The starting design is an antibody Fv that sits across a helix and neighboring loops of its target, a Leptospira protein annotated as "polyketide cyclase/dehydrase and lipid transport."

Target: MSKTKNTKHISVTIPVAQKVAYEYLSEPKYFPEWASGLCKSISPLGNGEWSIDSPMGQLTAKFTDTNPYGILDHYVIFSPENISYNPLRIIENGEGSELIFTLFQTEGMTPEKFEEDSDWIKKDLEELKGILINKFAH

Starting design: VH: QITLKESGPTLVKPTQTLTLTCTFSGFSLSNSDNIVSWIRQPPGKALEWLASILSNDIKLNNPSLKSRLTVTKDTSKNQVVLTMTNMDPVDTATYYCARGRLFPGFYYTFNIWGQGTLVTVSS VL: DIQMTQSPSSLSTSVGDRVTITCRASQDVSFYLAWYQQKPGKAPKLLIYAADVLKSGVASRFSGSGSGTDFTFTISSLQPEDVATYFCQQNGLGIVTFGQGTKLEIK

In silico complex, binder last:
């Protein structure tokens, strides 16, 4: 199917400079601090992959390399056939930043599920905003 | 419309193995983020989660019951099967299967429930 | 294991009254909390997820609040059909636990 999917861009405005927030969020060693529902601990596997201790057992994560564009996309690998893509961006917003997650309505996802996931992601981003403020804003 | 229905024995003797089947319709455990879970409720008492199974065959178990539980699925039949060994009278409860969805961060709820089946464990 | 403690265990009040039920988690569960209504002989019904998000089709008199360890469920004006047992549920670490329940009755 070549048809595009319905999308939602869920975002939060953060009073922390984009460069500061990016440097924290882009380091895999800090992932357990802001993705705590997914990741209790993280360790390197080599080849740009990382082992995650998660509530569902050991998973593999792959992060986007450090870049000047604010790209924080990452993949959580459950199996070679089941890979979760997590599109995440942080861009400048004046002296602060805007953190943006893009949610797609995948095949078989009901409108109710799509809305529920959107609400969940907004709360997750608000919690992450609170972490960044506590660490870096004054 | 999503439905789930529990089936299996209503009377089991102590030490026997209980096998319950959840038959569902209106969703798939094939390449989806749907979760089917087993929850029980002793008469007049709190709900107790037993186990969950995802489309990618990831299984989550109540740690206190892990050694007694097996959960499996047959996606072609839209069925999930719970096996619980060494039944005891304290295991007398209504057993529910429920459907949930996995949210980011491995959060899930039980938004659609079966009607439940009472299983009595007695000599 | 994360324990969920509900308060009160039972409550009797009048139609139109405001009802408040609390859940306390033994560990920080962020906003990974849901509230269920269960009527006698029936399966539970999900009312609120993510601590404060009302499920579609649920009456607006129901609400939730809190994060971390302390959570509150509120019925703004009790109706006769709200007589039920109410449970909280968490799974912030993939392991699910329920509160022991609060039985709500009308005087």
């Amino acid at each position: 199917m070549s048809k595009t999917k319905n999308t939602k861009h869920i975002s939060v405005t953060i009073p922390v400079a984009q460069k500061v927030a990016y440097e924290y969020l882009s380091e895999p060693k800090y992932f357990p601090e802001w993705a705590s529902g997914l990741c209790k601990s993280i360790s390197p596997l080599g080849n740009g992959e990382w082992s995650i201790d998660s509530p569902m057992g050991q998973l593999t994560a792959k992060f986007t390399d450090t870049n000047p564009y604010g790209i924080l996309d990452h993949y959580v690998i459950f199996s070679p056939e089941n890979i979760s893509y997590n599109p995440l961006r942080i861009i400048e917003n004046g002296e602060g930043s805007e953190l943006i997650f893009t949610l797609f309505q995948t095949e078989g996802m009901t409108p109710e599920k799509f809305e529920e996931d959107s609400d969940w992601i907004k709360k997750d981003l608000e919690e992450l905003k609170g972490i960044l403020i506590n660490k870096f804003a004054h | 419309q999503i439905t789930l229905k529990e089936s299996g024995p209503t009377l089991v003797k102590p030490t026997q193995t209980l096998t319950l089947t959840c038959t569902f319709s209106g969703f798939s455990l094939s390449n989806s983020d749907n979760i089917v879970s087993w929850i029980r409720q002793p008469p007049g008492k709190a709900l107790e989660w037993l186990a969950s199974i995802l489309s990618n065959d990831i299984k989550l178990n109540n740690p206190s019951l892990k050694s007694r539980l097996t959960v499996t699925k047959d996606t072609s039949k839209n069925q999930v099967v719970l096996t619980m060994t060494n039944m005891d009278p304290v295991d007398t409860a209504t057993y529910y299967c429920a459907r949930g969805r996995l949210f980011p961060g491995f959060y899930y709820t039980f938004n659609i429930w079966g009607q439940g089946t009472l299983v009595t464990v007695s000599s | 294991d994360i324990q969920m403690t509900q308060s009160p265990s039972s409550l009797s009040t009048s139609v139109g009254d405001r009802v408040t039920i609390t859940c306390r988690a033994s560990q920080d569960v962020s906003f990974y909390l849901a509230w269920y209504q269960q009527k006698p002989g029936k399966a539970p019904k999900l009312l609120i997820y993510a601590a404060d998000v009302l499920k579609s089709g649920v009456a607006s008199r129901f609400s939730g609040s809190g994060s971390g360890t302390d959570f509150t469920f509120t019925i703004s004006s009790l109706q006769p059909e709200d007589v039920a047992t109410y449970f909280c549920q968490q799974n912030g670490l993939g392991i699910v636990t329920f509160g022991q329940g609060t039985k709500l009755e009308i005087k």

Numbering is sequential along each chain. Binder residues are marked VH or VL, and all others belong to the target. VL Phe31, VL Tyr32 and VH Phe103 gather around Trp120 on the helix, while VH Phe106 reaches a hydrophobic patch around Met56. Salt bridges join VH Asp33 to Lys113 and VL Asp52 to Lys123. The structures are computed rather than measured, so every effect on binding is a prediction.

Problem: What does VL F31I do?

Solution: It is predicted to bind more weakly, so the starting design remains the baseline, our best so far. The phenylalanine in CDR-L1 lies against Trp120, Lys123, Asp124 and Glu127. Isoleucine yields no reliable pose, perhaps because a branched side chain cannot replace that flat face.

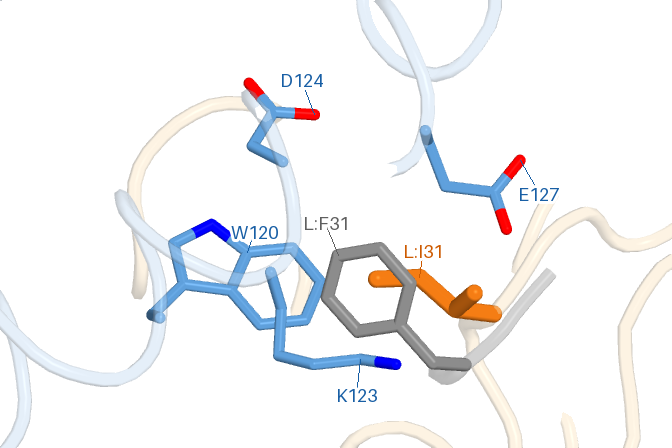
VL F31I, with the old side chain gray, the new one orange, and target Trp120, Lys123, Asp124 and Glu127 blue. Each close-up shows one of several predicted models, with close polar atoms joined by dashes; the description keeps to bonds found in a majority of the models.

Problem: How does VL F31L+Y32N fare?

Solution: The calculation disfavors it, and the baseline stays. The edits remove two rings that touch Trp120, with VL Tyr32 also meeting Gly37. Their loss may matter, but the new pose is too uncertain to interpret.

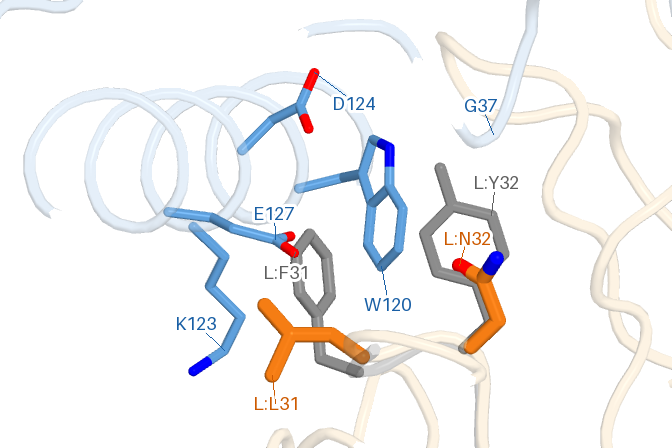
VL F31L+Y32N with target Gly37, Trp120, Lys123, Asp124 and Glu127.

Problem: What happens with VH F106I, in CDR-H3?

Solution: The edit is predicted to be harmless but brings no gain and is not kept. Isoleucine holds on to Leu38, Pro55 and Met56 while losing Leu59 and Phe78, suggesting that this patch does not require a ring.

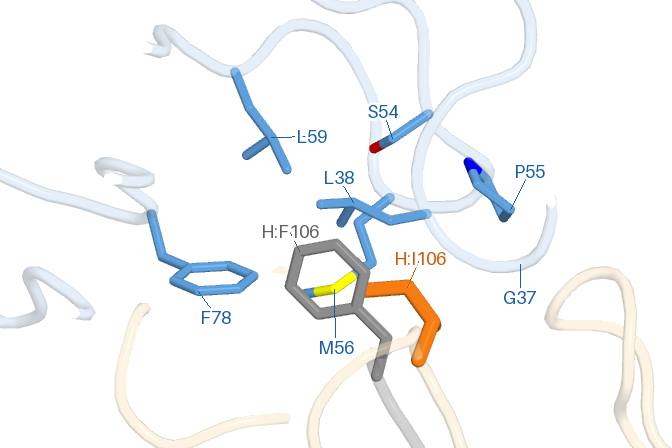
VH F106I with target Leu38, Pro55, Met56, Leu59 and Phe78.

Problem: What about VL Y32H+A50S+G94L?

Solution: This design is much less likely to bind, by the model, and is dropped. In the baseline, VL Tyr32 and VL Ala50 both touch Trp120, and VL Gly94 grazes Pro55. Added polarity or crowding could be responsible, but there is no dependable pose to check.

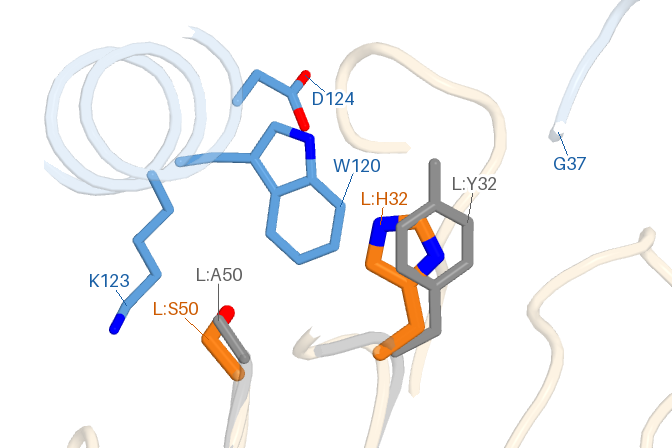
VL Y32H+A50S with target Gly37, Trp120, Lys123 and Asp124.

Problem: What is the effect of VH R101L?

Solution: It is expected to help and joins the baseline. Both side chains rest against Lys113 from CDR-H3, but leucine is uncharged. Removing a positive charge beside a lysine plausibly eases repulsion, although VH Phe106 loses contact with Pro55.

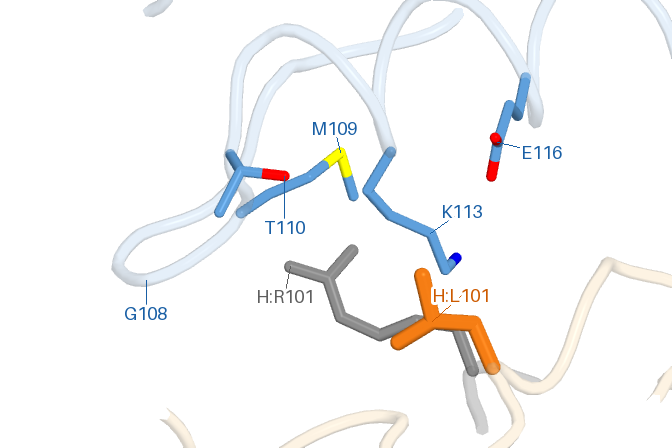
VH R101L with target Met109, Thr110, Lys113 and Glu116.

Problem: How does VL F31H compare?

Solution: Predicted binding is about the same, so phenylalanine stays. Histidine still lies against Trp120, Lys123 and Asp124, and it hydrogen-bonds to Asp124 and Glu127. A polar ring seems acceptable here, though its new bonds may only repay the cost of shedding water.

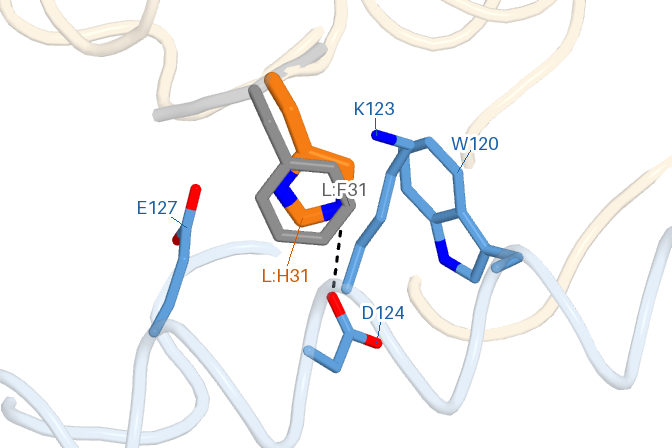
VL F31H with target Trp120, Lys123, Asp124 and Glu127.

Problem: What comes of VL S30R+D52W+L93F?

Solution: The calculation strongly disfavors it, and no edit is kept. Bulky residues replace VL Ser30, which hydrogen-bonds to Glu127, and VL Asp52, which pairs with Lys123. VL Leu93 only brushes Pro55. Losing the polar links may be costly, but the design has no trustworthy pose.

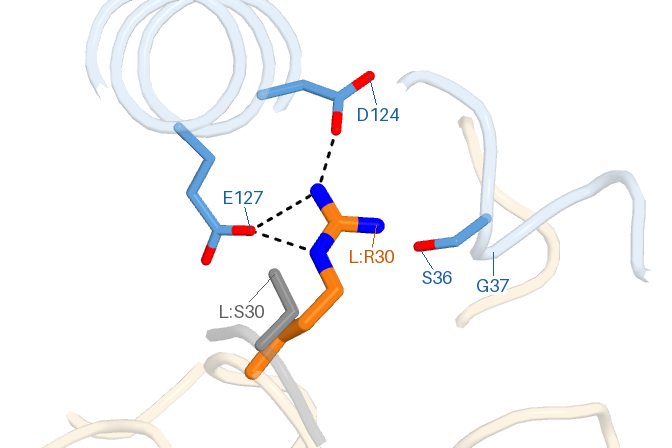
VL S30R with target Ser36, Gly37, Asp124 and Glu127.

Problem: What does VH Y107H + VL L93W do?

Solution: The pair is predicted to bind more tightly and becomes the baseline. In CDR-L3, tryptophan reaches Lys40, where leucine made only a glancing contact with Pro55. VH His107 preserves the tyrosine's contact with Trp120, which gains VL Tyr49 as a neighbor and loses VH Pro104. The longer reach may explain the gain, but neither edit is tested alone.

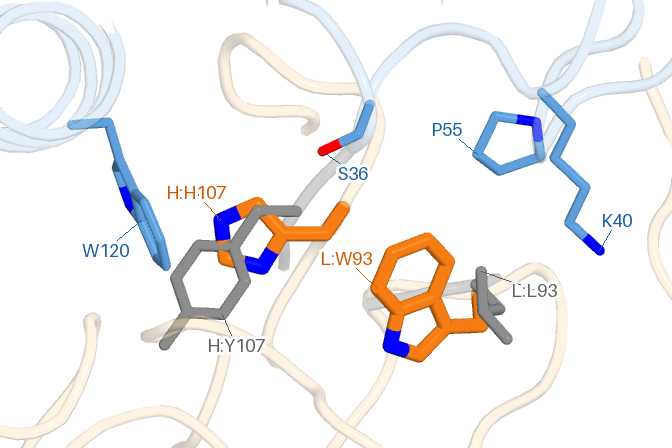
VH Y107H + VL L93W with target Ser36, Lys40, Pro55 and Trp120.

Problem: How does VH S32F + VL Y32R fare?

Solution: It is strongly favored by the calculation, and both edits carry forward. In CDR-H1, a serine with no lasting contact becomes a ring against Met56, Phe78 and Asn82. VL Arg32 gives up the tyrosine's Trp120 contact and Asp124 hydrogen bond for a salt bridge with Glu127, while VH His107 now bonds to Asp124. Hydrophobic burial and charge pairing could both contribute.

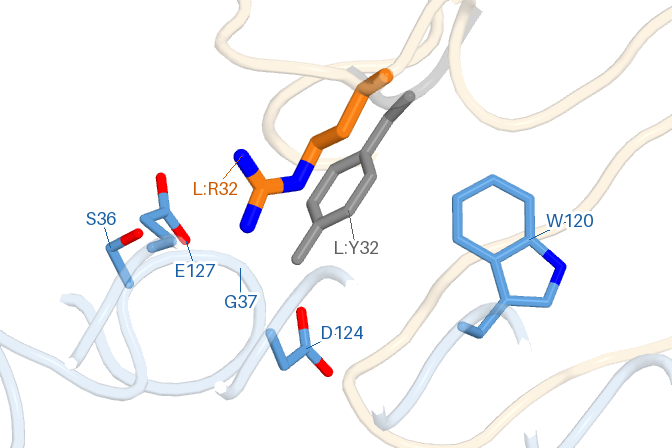
VL Y32R with target Trp120, Asp124 and Glu127.

Problem: What about VH L54F+I58T, in CDR-H2?

Solution: Together they are predicted to be helpful, and the baseline takes both. Phenylalanine settles against Met56, which leucine scarcely reached. Threonine keeps isoleucine's contact with Met56 and adds a hydrogen bond to its backbone, so the pair appears to fit that residue more closely.

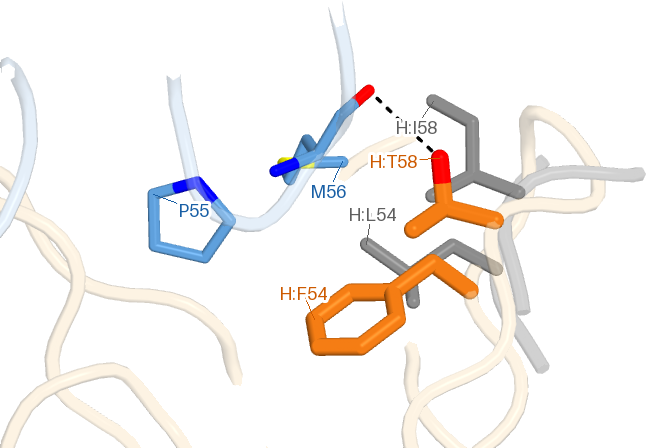
VH L54F+I58T with target Pro55 and Met56.

Problem: What happens with VH T58Y + VL F31E?

Solution: This is expected to hurt badly and is discarded. Tyrosine spreads over Pro55, Met56 and Gly57, moving the backbone hydrogen bond to Gly57. Glutamate pairs with Lys123 but abandons Trp120, Asp124 and Glu127, and the VL Arg32 salt bridge disappears. An acid near two target acids is a plausible cause, though the tyrosine may share the blame.

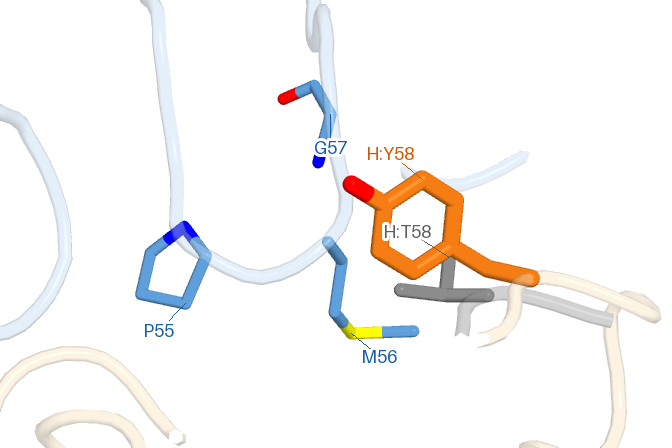
VH T58Y with target Pro55, Met56 and Gly57.

Problem: What is the effect of VH F103H+F106L + VL G92V?

Solution: The design is more likely to bind, by the model, and becomes the baseline. VH His103 still touches Lys113, Glu116 and Trp120, but it hydrogen-bonds to Asp117, which phenylalanine could only lean on. VH Leu106 retains Leu38, Pro55 and Met56 and adds Phe78. VL position 92 makes no stable contact before or after. A polar ring may suit the charged helix, but the edits arrive together.

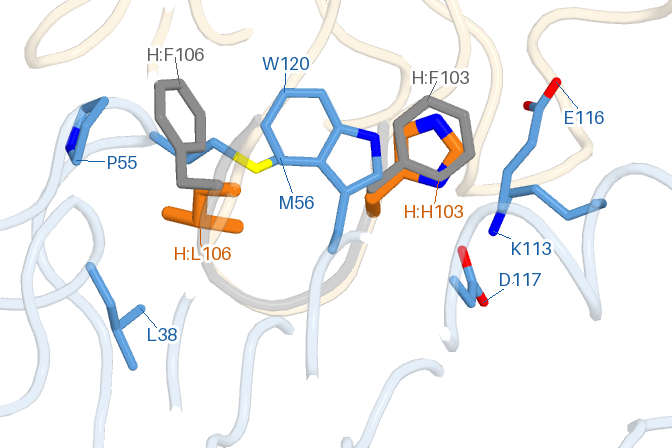
VH F103H+F106L with target Leu38, Met56, Lys113, Asp117 and Trp120.

Problem: How does VL F31Y+W93L compare?

Solution: The calculation sees little difference, so the baseline stands. Tyrosine keeps the phenylalanine's contacts and adds a hydrogen bond to Asp124. VL Trp93 by now spans Gly37 through Lys40 as well as Pro55, and leucine lets go of Leu38 and Cys39. The effects may cancel, or both may be small.

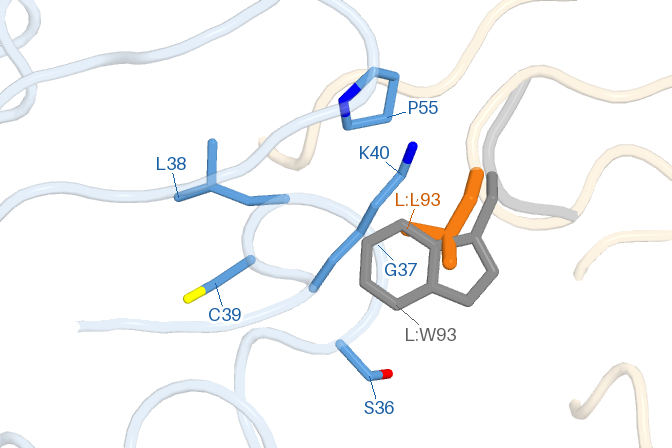
VL W93L with target Gly37, Leu38, Cys39, Lys40 and Pro55.

Problem: What comes of VH L102F + VL F31W+D52N?

Solution: Weaker binding is predicted, and the edits are set aside. VH Phe102 adds Phe78 while keeping Met56 and its backbone bond to Lys113. However, VL Trp31 touches only Lys123, and VL Asn52 reduces a salt bridge with that lysine to a hydrogen bond. The losses along the helix probably outweigh the added packing.

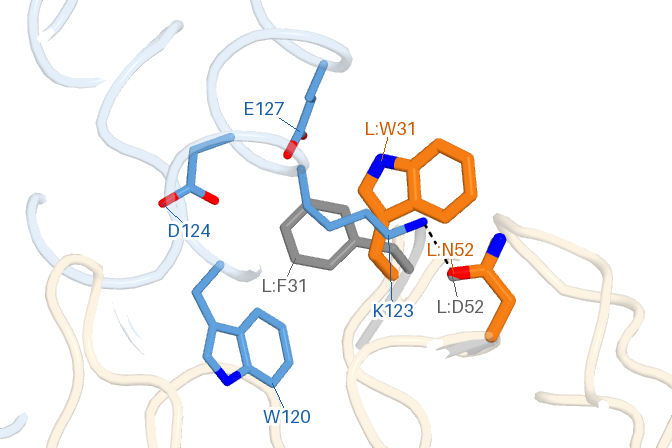
VL F31W+D52N with target Trp120, Lys123, Asp124 and Glu127.

Problem: What does VH F54M + VL A50M do?

Solution: It is predicted to be very harmful, leaving the baseline unchanged. VH Met54 still meets Met56. In CDR-L2, VL Met50 reaches Asp119 but loses alanine's backbone hydrogen bond to Lys123, while VL Tyr49 and VL Val53 stop packing against Asp119. The longer side chain may wedge this loop off the helix, though losing the VH ring could also matter.

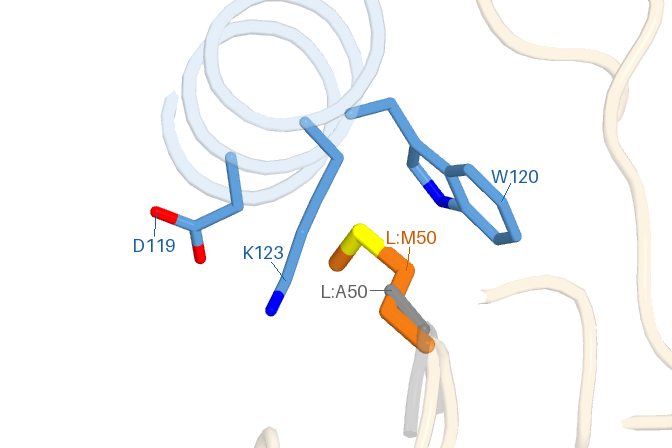
VL A50M with target Asp119, Trp120 and Lys123.

Problem: How does VH F32I+F54W+H103W fare?

Solution: The calculation disfavors it, so it is not kept. VH Ile32 loses Asn82, VH Trp54 gains no partner beyond Met56, and VH Trp103 hydrogen-bonds to Glu116 instead of Asp117. Packing also lapses between VH Asp33 and Lys113 and between VH Leu102 and Met56, hinting that the new shapes disturb their neighbors.

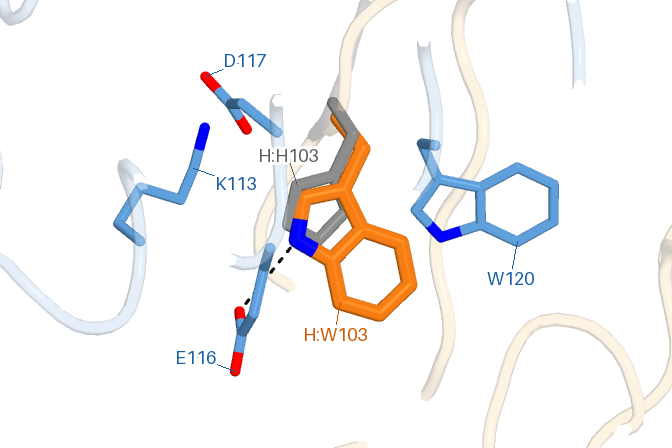
VH H103W with target Lys113, Glu116, Asp117 and Trp120.

Problem: What happens with VH L106F?

Solution: Predicted binding hardly changes, and leucine stays. The restored phenylalanine touches Leu38, Pro55 and Met56 but misses Phe78. This suggests that the earlier three-edit gain owed more to VH F103H or VL G92V than to the leucine.

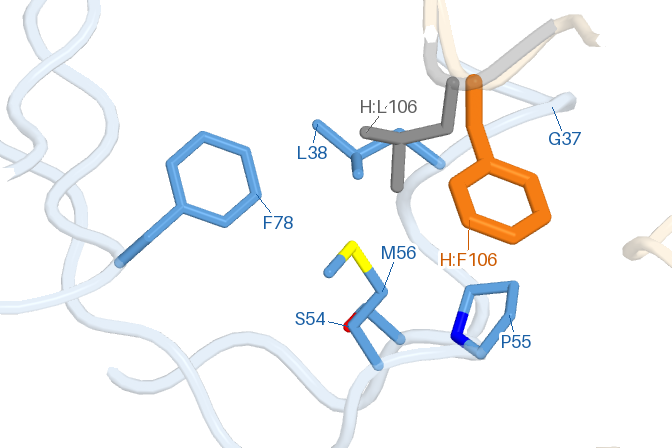
VH L106F with target Leu38, Pro55, Met56 and Phe78.

The best design overall carries VH S32F+L54F+I58T+R101L+F103H+F106L+Y107H and VL Y32R+G92V+L93W. It is predicted to bind far more tightly than the start, with a confidently modeled interface.

Final design: VH: QITLKESGPTLVKPTQTLTLTCTFSGFSLSNFDNIVSWIRQPPGKALEWLASIFSNDTKLNNPSLKSRLTVTKDTSKNQVVLTMTNMDPVDTATYYCARGLLHPGLHYTFNIWGQGTLVTVSS VL: DIQMTQSPSSLSTSVGDRVTITCRASQDVSFRLAWYQQKPGKAPKLLIYAADVLKSGVASRFSGSGSGTDFTFTISSLQPEDVATYFCQQNVWGIVTFGQGTKLEIK

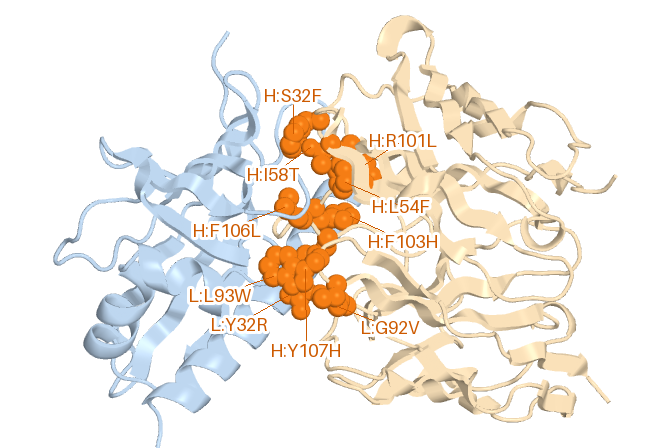
The final complex, with the target pale blue, the binder pale orange, and side chains that differ from the start as orange spheres.

The predictions favor a binder that covers two surfaces with different chemistry. Around Met56 and Phe78, they favor hydrophobic side chains: phenylalanine at VH 32 and VH 54, and leucine, isoleucine or phenylalanine at VH 106. VH Thr58 adds a bond to the target backbone, and VL Trp93 covers the loop from Gly37 to Lys40.

Along the helix, they favor packing around Trp120 ringed by matched polar partners: VH His103 for Asp117, VH His107 for Asp124, VL Ser30 and VL Arg32 for Glu127, and VL Asp52 for Lys123. Lys113 pairs with VH Asp33 and is better served by leucine than arginine at VH 101. VL 31 suits a single flat ring, and VL 50 a small side chain such as alanine.

The predictions argue against aliphatic, acidic or oversized residues at VL 31, bulk at VL 50, and losing the charge at VL 52. Apart from VL F31I, those warnings come from combined edits, so each remains an inference.